Scientist: The target is a bacterial pyridoxamine 5'-phosphate oxidase: MTQEQILQFINSNPACHLATVEGDQPRVRGMLAYRADSSGLIFHTGKAKALAKQILLNKHVEVCFNSPDTQIRVAGLAEIVEDLDLKKEIVEARPFMKPWIEKHGYDLFIVFRLTQCQAAVWTMATNFEPTRYQKIC

The starting binder is a nanobody: QVQLAETGGGLVQPGGARTLSCAASESIEYMYAMGWYRQAPGKPRELVAEINFRGKTTYGDSLKGRFTISRDNAANTVNLQMNNLAPEDTALYYCNARVLDGDWLVDYWGQGTQVTVSS

A model of the two together, with the target as the first chain:
């Protein structure tokens, strides 16, 4: 798959699982990715969630996106984005976030971006092949 | 915390109709999705109908054309119209709401309302 095809796959399959590190312990949870483009992968979370502290202490993460026949893993560096305009853009694009913002406020709404992204594509056709990462952002 | 209360269950004759209603403790306008699931004794819970924040509806495969889900924002309810009921529709019917909690979807469930289709 090309870089463009990988980014399109992610935007069409935003439900994913994000792995972080807490000390030497891997941690993972479900995430709803916001956007993937050549500048990175954008996610959001709540400031009180453990994930927010984990990426501040260790920015190395990996995220897994799935469709029925395809899996794409993206390894990258997570960085918090302090940009109120981006936060507002996300809430306008995702109106079901409005009650969360009314209850908690924008200060507790954390946006982070994955950069230096390396992607690996899996399908049944490549099941026994070595995992190969390629740069996508 | 979202609380959901189902009404409209009861005993119904084969071929009959019934409307289930789900009242929510919070505004349904901004929920990611709301829906109805059902569970007959000894069977897994299954999707009956769902309506998402864009108004897109999804139905369980065996239920095409007999059941209709709708939202009433003024009443703050999600309704399930069931037509041409048969004994296999006998089940406990649950309201579900899906709410985004900052980064992921959380499911809330009602207590359920029994629908029994007599022979």
């Amino acid at each position: 798959m090309t870089q463009e095809q990988i980014l399109q796959f992610i935007n069409s399959n935003p439900a994913c699982h994000l792995a972080t590190v807490e000390g030497d312990q891997p941690r993972v949870r479900g995430m709803l990715a916001y956007r993937a483009d050549s500048s990175g992968l954008i996610f959001h979370t709540g400031k009180a969630k453990a994930l927010a502290k984990q990426i501040l202490l260790n920015k190395h993460v990996e995220v897994c996106f799935n469709s029925p026949d395809t899996q794409i893993r993206v390894a990258g560096l997570a960085e918090i984005v302090e940009d109120l305009d981006l936060k507002k853009e996300i809430v306008e694009a995702r109106p079901f976030m409005k009650p969360w913002i009314e209850k908690h406020g924008y200060d507790l709404f954390i946006v982070f971006r994955l950069t230096q992204c390396q992607a690996a594509v899996w399908t049944m056709a490549t099941n026994f092949e070595p995992t190969r990462y390629q740069k996508i952002c | 915390q979202v609380q959901l209360a189902e009404t409209g269950g009861g005993l119904v004759q084969p071929g009959g109709a019934r409307t289930l209603s789900c009242a929510a403790s919070e505004s349904i306008e901004y929920m990611y999705a709301m829906g109805w699931y059902r569970q007959a004794p000894g069977k897994p819970r299954e999707l009956v109908a769902e309506i998402n924040f864009r108004g897109k509806t999804t139905y369980g495969d065996s239920l095409k054309g007999r059941f209709t889900i709708s939202r009433d924002n003024a009443a703050n309810t999600v309704n399930l119209q069931m037509n041409n009921l048969a004994p296999e529709d006998t089940a406990l019917y649950y309201c579900n709401a899906r709410v985004l909690d900052g980064d992921w979807l959380v499911d809330y469930w009602g207590q359920g309302t029994q629908v029994t289709v007599s022979s």

How does it sit?

Colleague: The structures and binding effects here are computed predictions, not experimental findings. Numbering is sequential along each chain, without an antibody scheme.

In the binder's CDR3, Asp101 and Asp103 form salt bridges with target Lys49, Gly102 makes a backbone hydrogen bond to target His44, and Leu100 and Trp104 pack on either side. Binder Tyr30 and Tyr32 in CDR1 and Phe53 in CDR2 lie against the target's helical stretch from Pro95 to Pro99. This is our initial working design.

Scientist: Does Trp104Tyr make the nanobody bind better?

Colleague: No, predicted binding stays about the same. Tryptophan touches target Ala15, Gly30 and Met31, while tyrosine reaches only Gly30, so the larger ring seems dispensable. The working design keeps tryptophan.

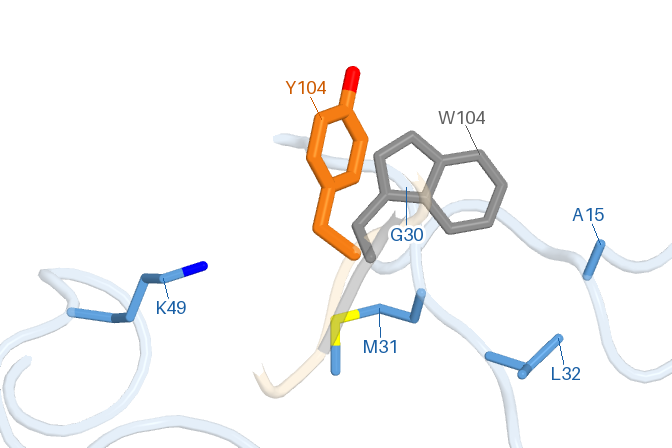
Trp104Tyr near target Ala15, Gly30 and Met31, with the old side chain gray, the new one orange and target residues blue. Throughout, dashed lines are the polar contacts of just the one model drawn; only those that persist from model to model count as bonds in the text.

Scientist: Is Asp103Thr likely to gain or lose affinity?

Colleague: Likely to lose a great deal. Besides its salt bridge, the aspartate rests against target Met31, hydrogen-bonds to Thr45 and pairs backbones with Leu32. Threonine is neutral and branched near the backbone, which may disrupt that network, but this design cannot be placed reliably.

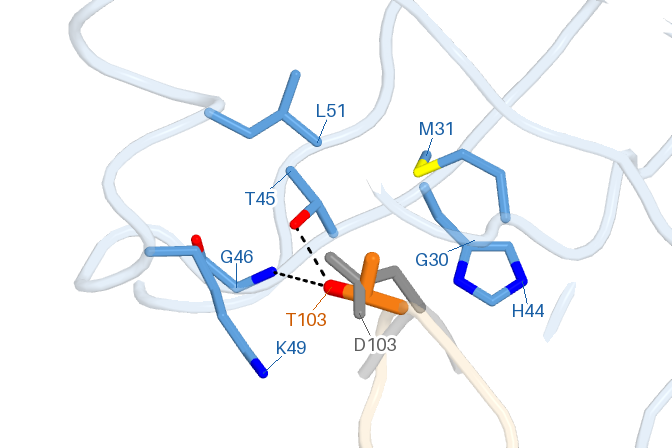
Asp103Thr near target Met31, Thr45 and Lys49.

Scientist: Stronger or weaker with Tyr30His + Gly102Asn + Asp103Ser?

Colleague: Weaker, as modelled, with no dependable pose. The edits shrink a ring lying against target Pro95, Lys98 and Pro99, add a side chain beside His44 and remove a charge facing Lys49. Their effects cannot be separated.

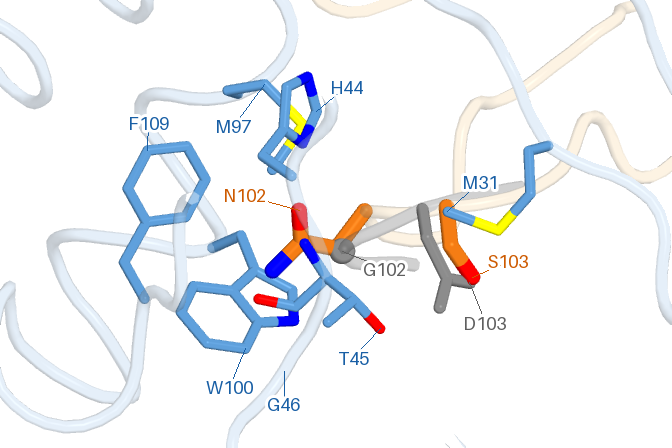
Gly102Asn + Asp103Ser near target Met31, His44 and Thr45.

Scientist: Would binding suffer with Tyr32Pro + Leu100Tyr + Asp101Glu?

Colleague: Yes, predicted binding suffers badly, and the placement is uncertain. Binder Tyr32 and Leu100 both touch target Phe96. Proline could distort CDR1, tyrosine could crowd that patch, and glutamate could carry its charge too far, but none is tested alone.

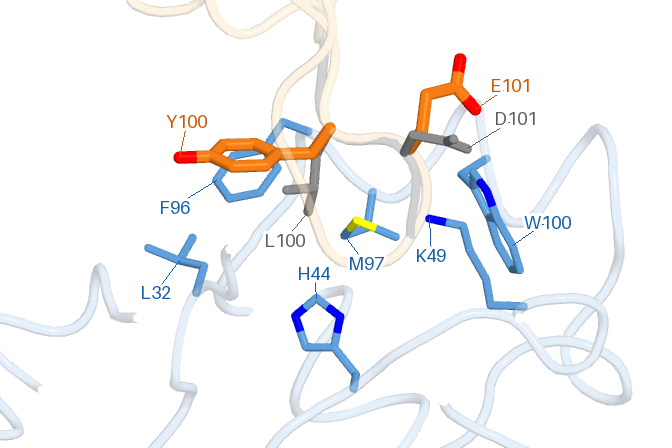
Leu100Tyr + Asp101Glu near target Lys49, Phe96 and Trp100.

Scientist: Gain, loss or no change from Gly102Arg?

Colleague: A large predicted loss. Glycine brings the loop's backbone against target His44, where a long, charged side chain may not fit. No trustworthy structure emerges to confirm that.

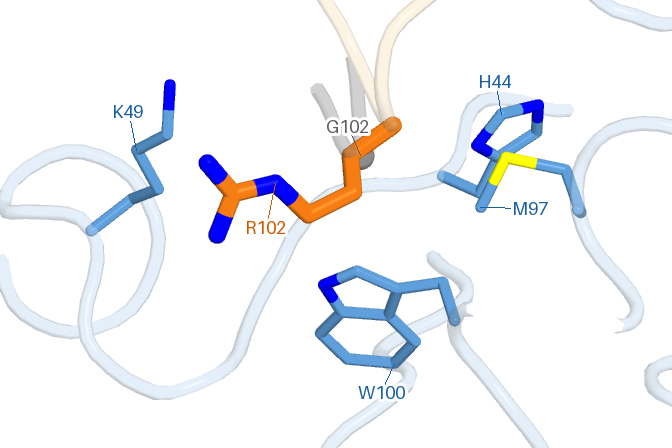
Gly102Arg near target His44, Lys49 and Trp100.

Scientist: Does Asp103Asn improve binding?

Colleague: No, it is predicted to bind worse, and its position is unresolved. Asparagine keeps aspartate's approximate shape and can still hydrogen-bond, which suggests that the charge facing target Lys49 matters.

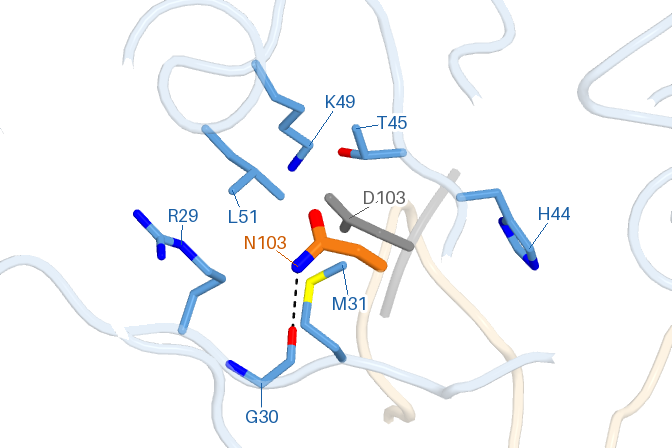
Asp103Asn near target Thr45 and Lys49.

Scientist: Should Asp101Gly gain or lose affinity?

Colleague: It is expected to lose affinity. The aspartate pairs with target Lys49 and hydrogen-bonds to target Trp100. Glycine offers neither side-chain interaction and may loosen the loop, though its contacts are uncertain.

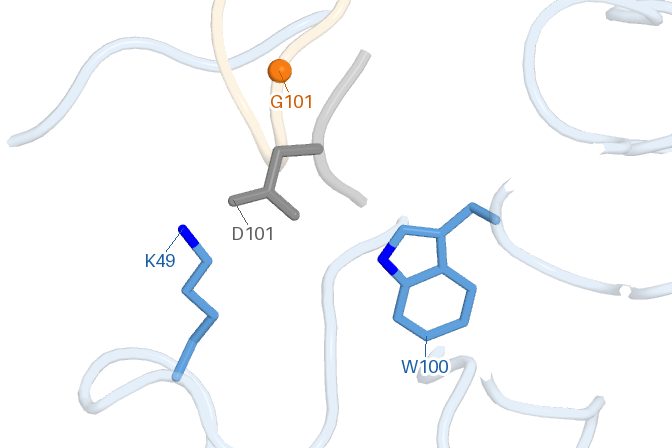
Asp101Gly near target Lys49 and Trp100.

Scientist: Which word fits Phe53Val + Gly102Val + Asp103Leu, stronger or weaker?

Colleague: Much weaker in the prediction, without a credible arrangement. The binder gives up a ring against target Pro95 and Phe96, adds bulk beside His44 and puts a hydrocarbon where Thr45 and Lys49 had a polar partner. Any of these could contribute.

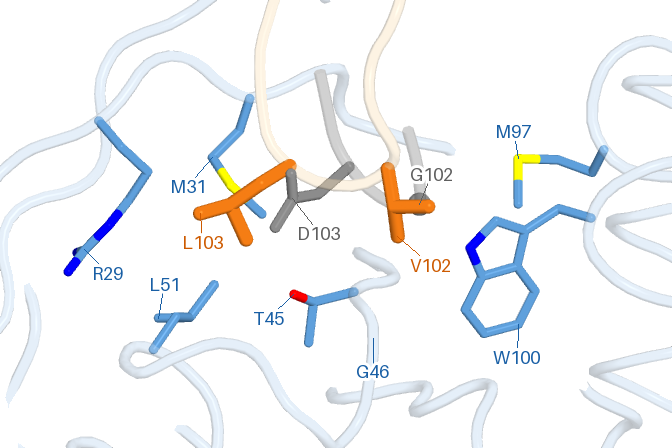
Gly102Val + Asp103Leu near target Met31, Thr45 and Trp100.

Scientist: Would Tyr30Lys + Leu100Asn + Trp104Phe hurt binding?

Colleague: No, it is predicted to hold steady. Each new residue keeps some packing: lysine on target Pro99, asparagine on Phe96 and Met97, phenylalanine on Gly30 and Met31. Binder Asp101 loses hydrogen bonds, while binder Leu105 reaches target Leu32, perhaps compensating. The edits are not kept.

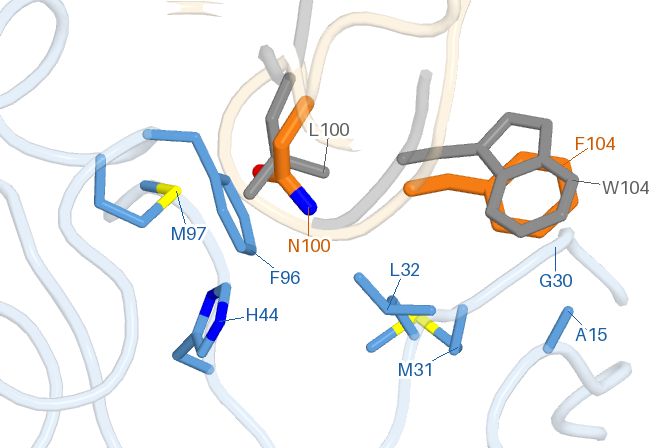
Leu100Asn + Trp104Phe near target Gly30, Met31, Phe96 and Met97.

Scientist: Gain, loss or no change from Asp101Ile?

Colleague: A large computed loss. The pose is unclear, but isoleucine's side chain cannot replace the polar bonds to target Lys49 and Trp100, a plausible cause.

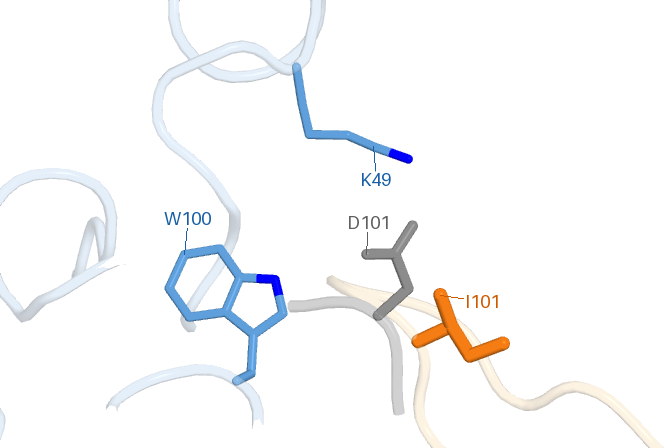
Asp101Ile near target Lys49 and Trp100.

Scientist: Does Asp101Leu bind better?

Colleague: No, far worse by prediction, again with no settled placement. Leucine branches farther out than isoleucine and fares similarly, pointing to the lost polar interactions more than to branching.

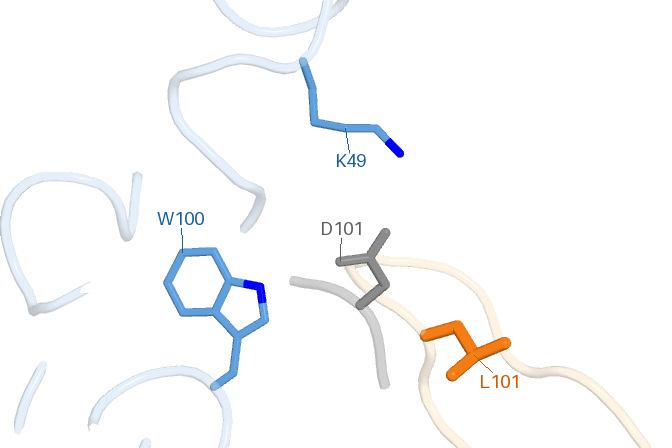
Asp101Leu near target Lys49 and Trp100.

Scientist: Is Tyr32Asn likely to gain or lose affinity?

Colleague: Likely neither; modelled affinity holds. Asparagine still touches target Phe96. Binder Leu105 picks up target Leu32, while binder Tyr30 leaves target Pro95 and Asp101 loses its bond to target Trp100. Tyrosine stays.

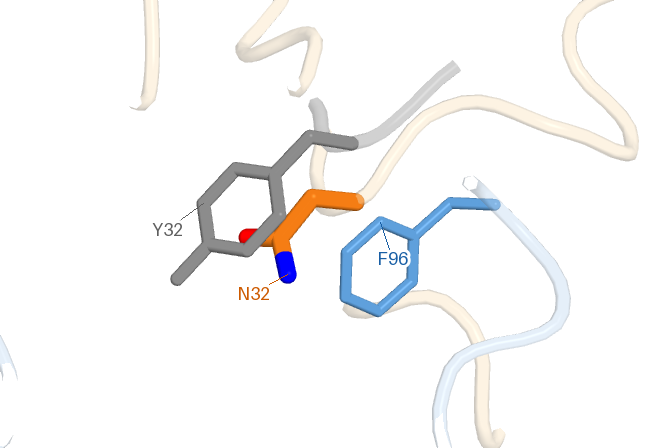
Tyr32Asn beside target Phe96.

Scientist: Stronger or weaker with Tyr32Val?

Colleague: Neither; the predictions are about equal. Valine also meets target Phe96, with the same losses at Pro95 and Trp100. This position apparently needs no aromatic ring, though the working design is unchanged.

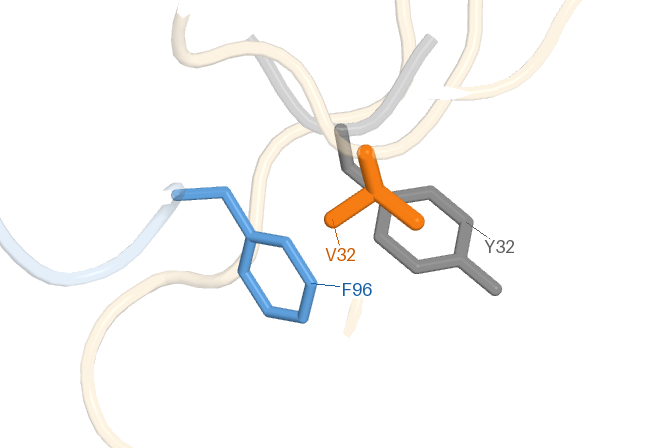
Tyr32Val beside target Phe96.

Scientist: Would binding suffer with Asp101Thr?

Colleague: Yes, it is expected to suffer. Threonine makes no lasting target contact. Binder Gly102 also loses its bond to target His44, and Asp103 its packing against target Lys49, although Leu105 gains target Leu32. Asp101 may therefore help position its neighbours.

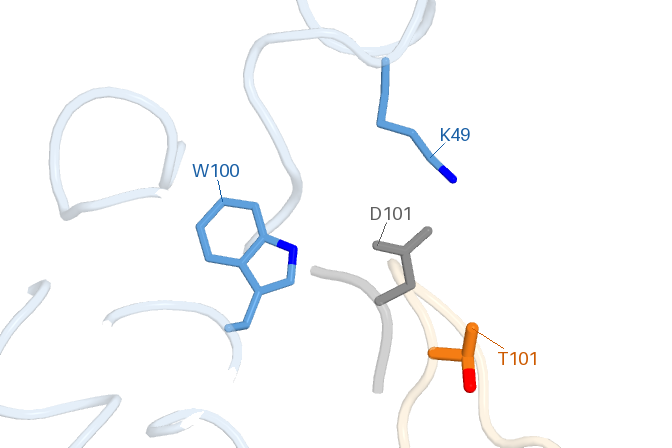
Asp101Thr near target Lys49 and Trp100.

Scientist: Gain, loss or no change from Arg98Lys?

Colleague: A predicted gain. Neither residue at this CDR3 position consistently touches the target, so the contacts don't explain it. Arg98Lys enters the working design.

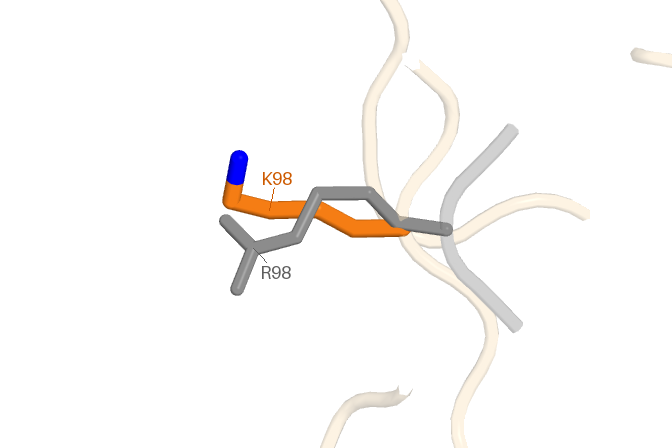
Arg98Lys in the binder, with no target residue close enough to draw.

Scientist: Does adding Leu100Ala make it bind better?

Colleague: Yes, predicted binding rises greatly. Leucine touches target Leu32, Phe96 and Met97, and alanine keeps only Phe96. However, binder Trp104 and Leu105 now both reach target Leu32. Binder Asp101 trades its backbone bond to target Lys49 and its earlier bond to target Trp100 for a backbone bond to that tryptophan. The smaller residue may let the loop settle differently. The edit is kept.

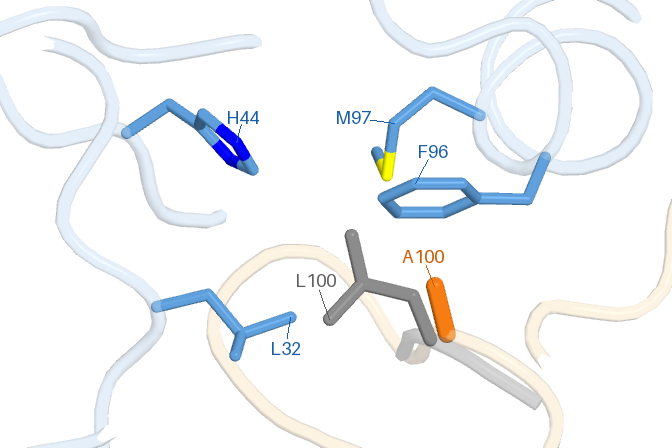
Leu100Ala near target Leu32, Phe96 and Met97.

Scientist: Is Gly102Leu likely to gain or lose affinity?

Colleague: Likely to lose heavily. Leucine retains the backbone bond to target His44 and adds packing against Thr45, Gly46, Met97, Trp100 and Phe109. Yet binder Asp101 loses its backbone bond to target Trp100, and Trp104 leaves target Leu32. The added contacts may reflect crowding, and glycine stays.

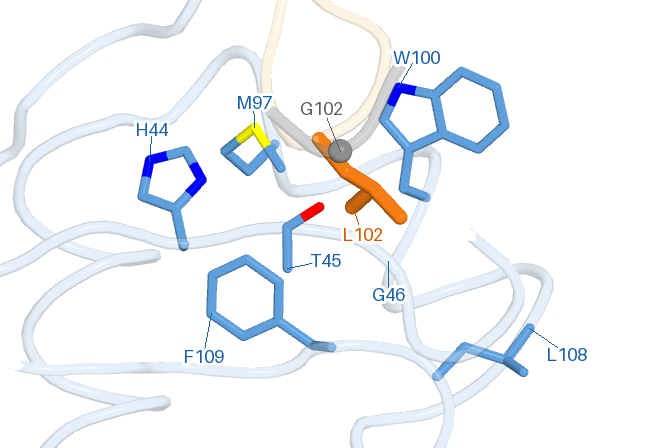
Gly102Leu near target His44, Met97, Trp100 and Phe109.

Scientist: Stronger or weaker with Tyr30Arg + Met34Val + Ala100Met?

Colleague: Stronger, as predicted, and all three are kept. Arginine gives up target Pro95 and Lys98, keeps Pro99 and forms a salt bridge with Glu102. Binder position 34, in CDR1, has no stable target contact before or after. Methionine reaches target Leu32, His44, Phe96 and Met97, its flexible, unbranched chain perhaps fitting better than leucine's. Binder Asp101's backbone bond returns from target Trp100 to Lys49, and binder Tyr32 and Trp104 lose contact with target Leu32. No single edit can take the credit.

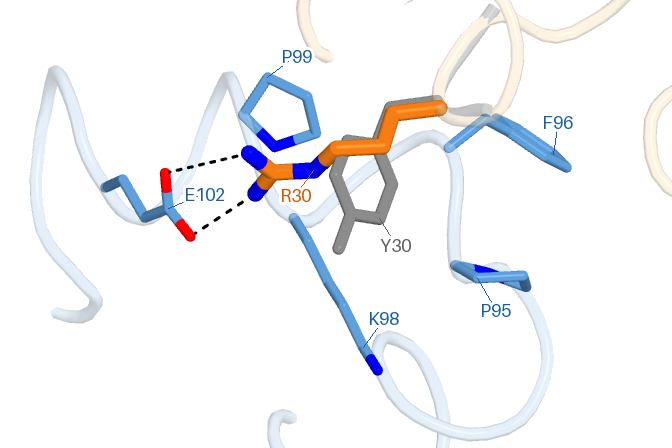
Tyr30Arg near target Pro95, Lys98, Pro99 and Glu102.

Scientist: Which design is best overall?

Colleague: The one carrying Tyr30Arg + Met34Val + Arg98Lys + Leu100Met, with a confidently modelled interface and far better predicted binding than the start: QVQLAETGGGLVQPGGARTLSCAASESIERMYAVGWYRQAPGKPRELVAEINFRGKTTYGDSLKGRFTISRDNAANTVNLQMNNLAPEDTALYYCNAKVMDGDWLVDYWGQGTQVTVSS

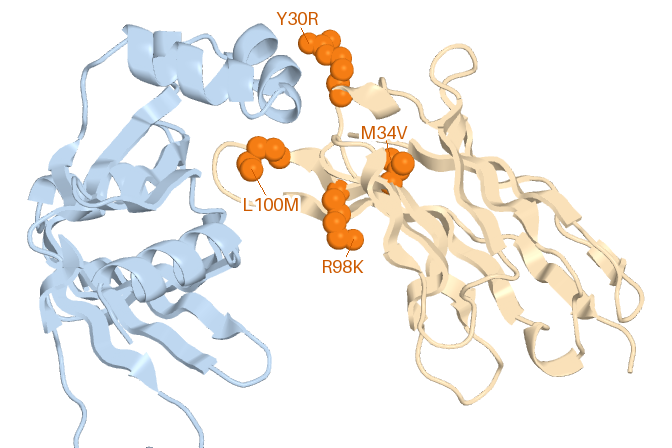
The final complex, with the target pale blue, the binder pale orange and side chains that differ from the start as orange spheres.

Scientist: What does this target want from a binder?

Colleague: The predictions favor a CDR3 built around Asp101, Gly102 and Asp103: two short acidic side chains sharing target Lys49, with a glycine between them bonded to target His44.

The surrounding binder positions are more tolerant. Position 104 accepts other aromatic rings against target Gly30, and position 32 accepts smaller residues against target Phe96. Binder Phe53 also covers that residue but is never edited alone. At binder position 100, the predictions favor alanine over leucine, and favor methionine further when it comes with Val34 and with Arg30 facing target Glu102. They also prefer lysine at binder position 98, for no evident reason.

Avoid neutralizing either aspartate or adding bulk at binder position 102, even when that bulk makes more contacts.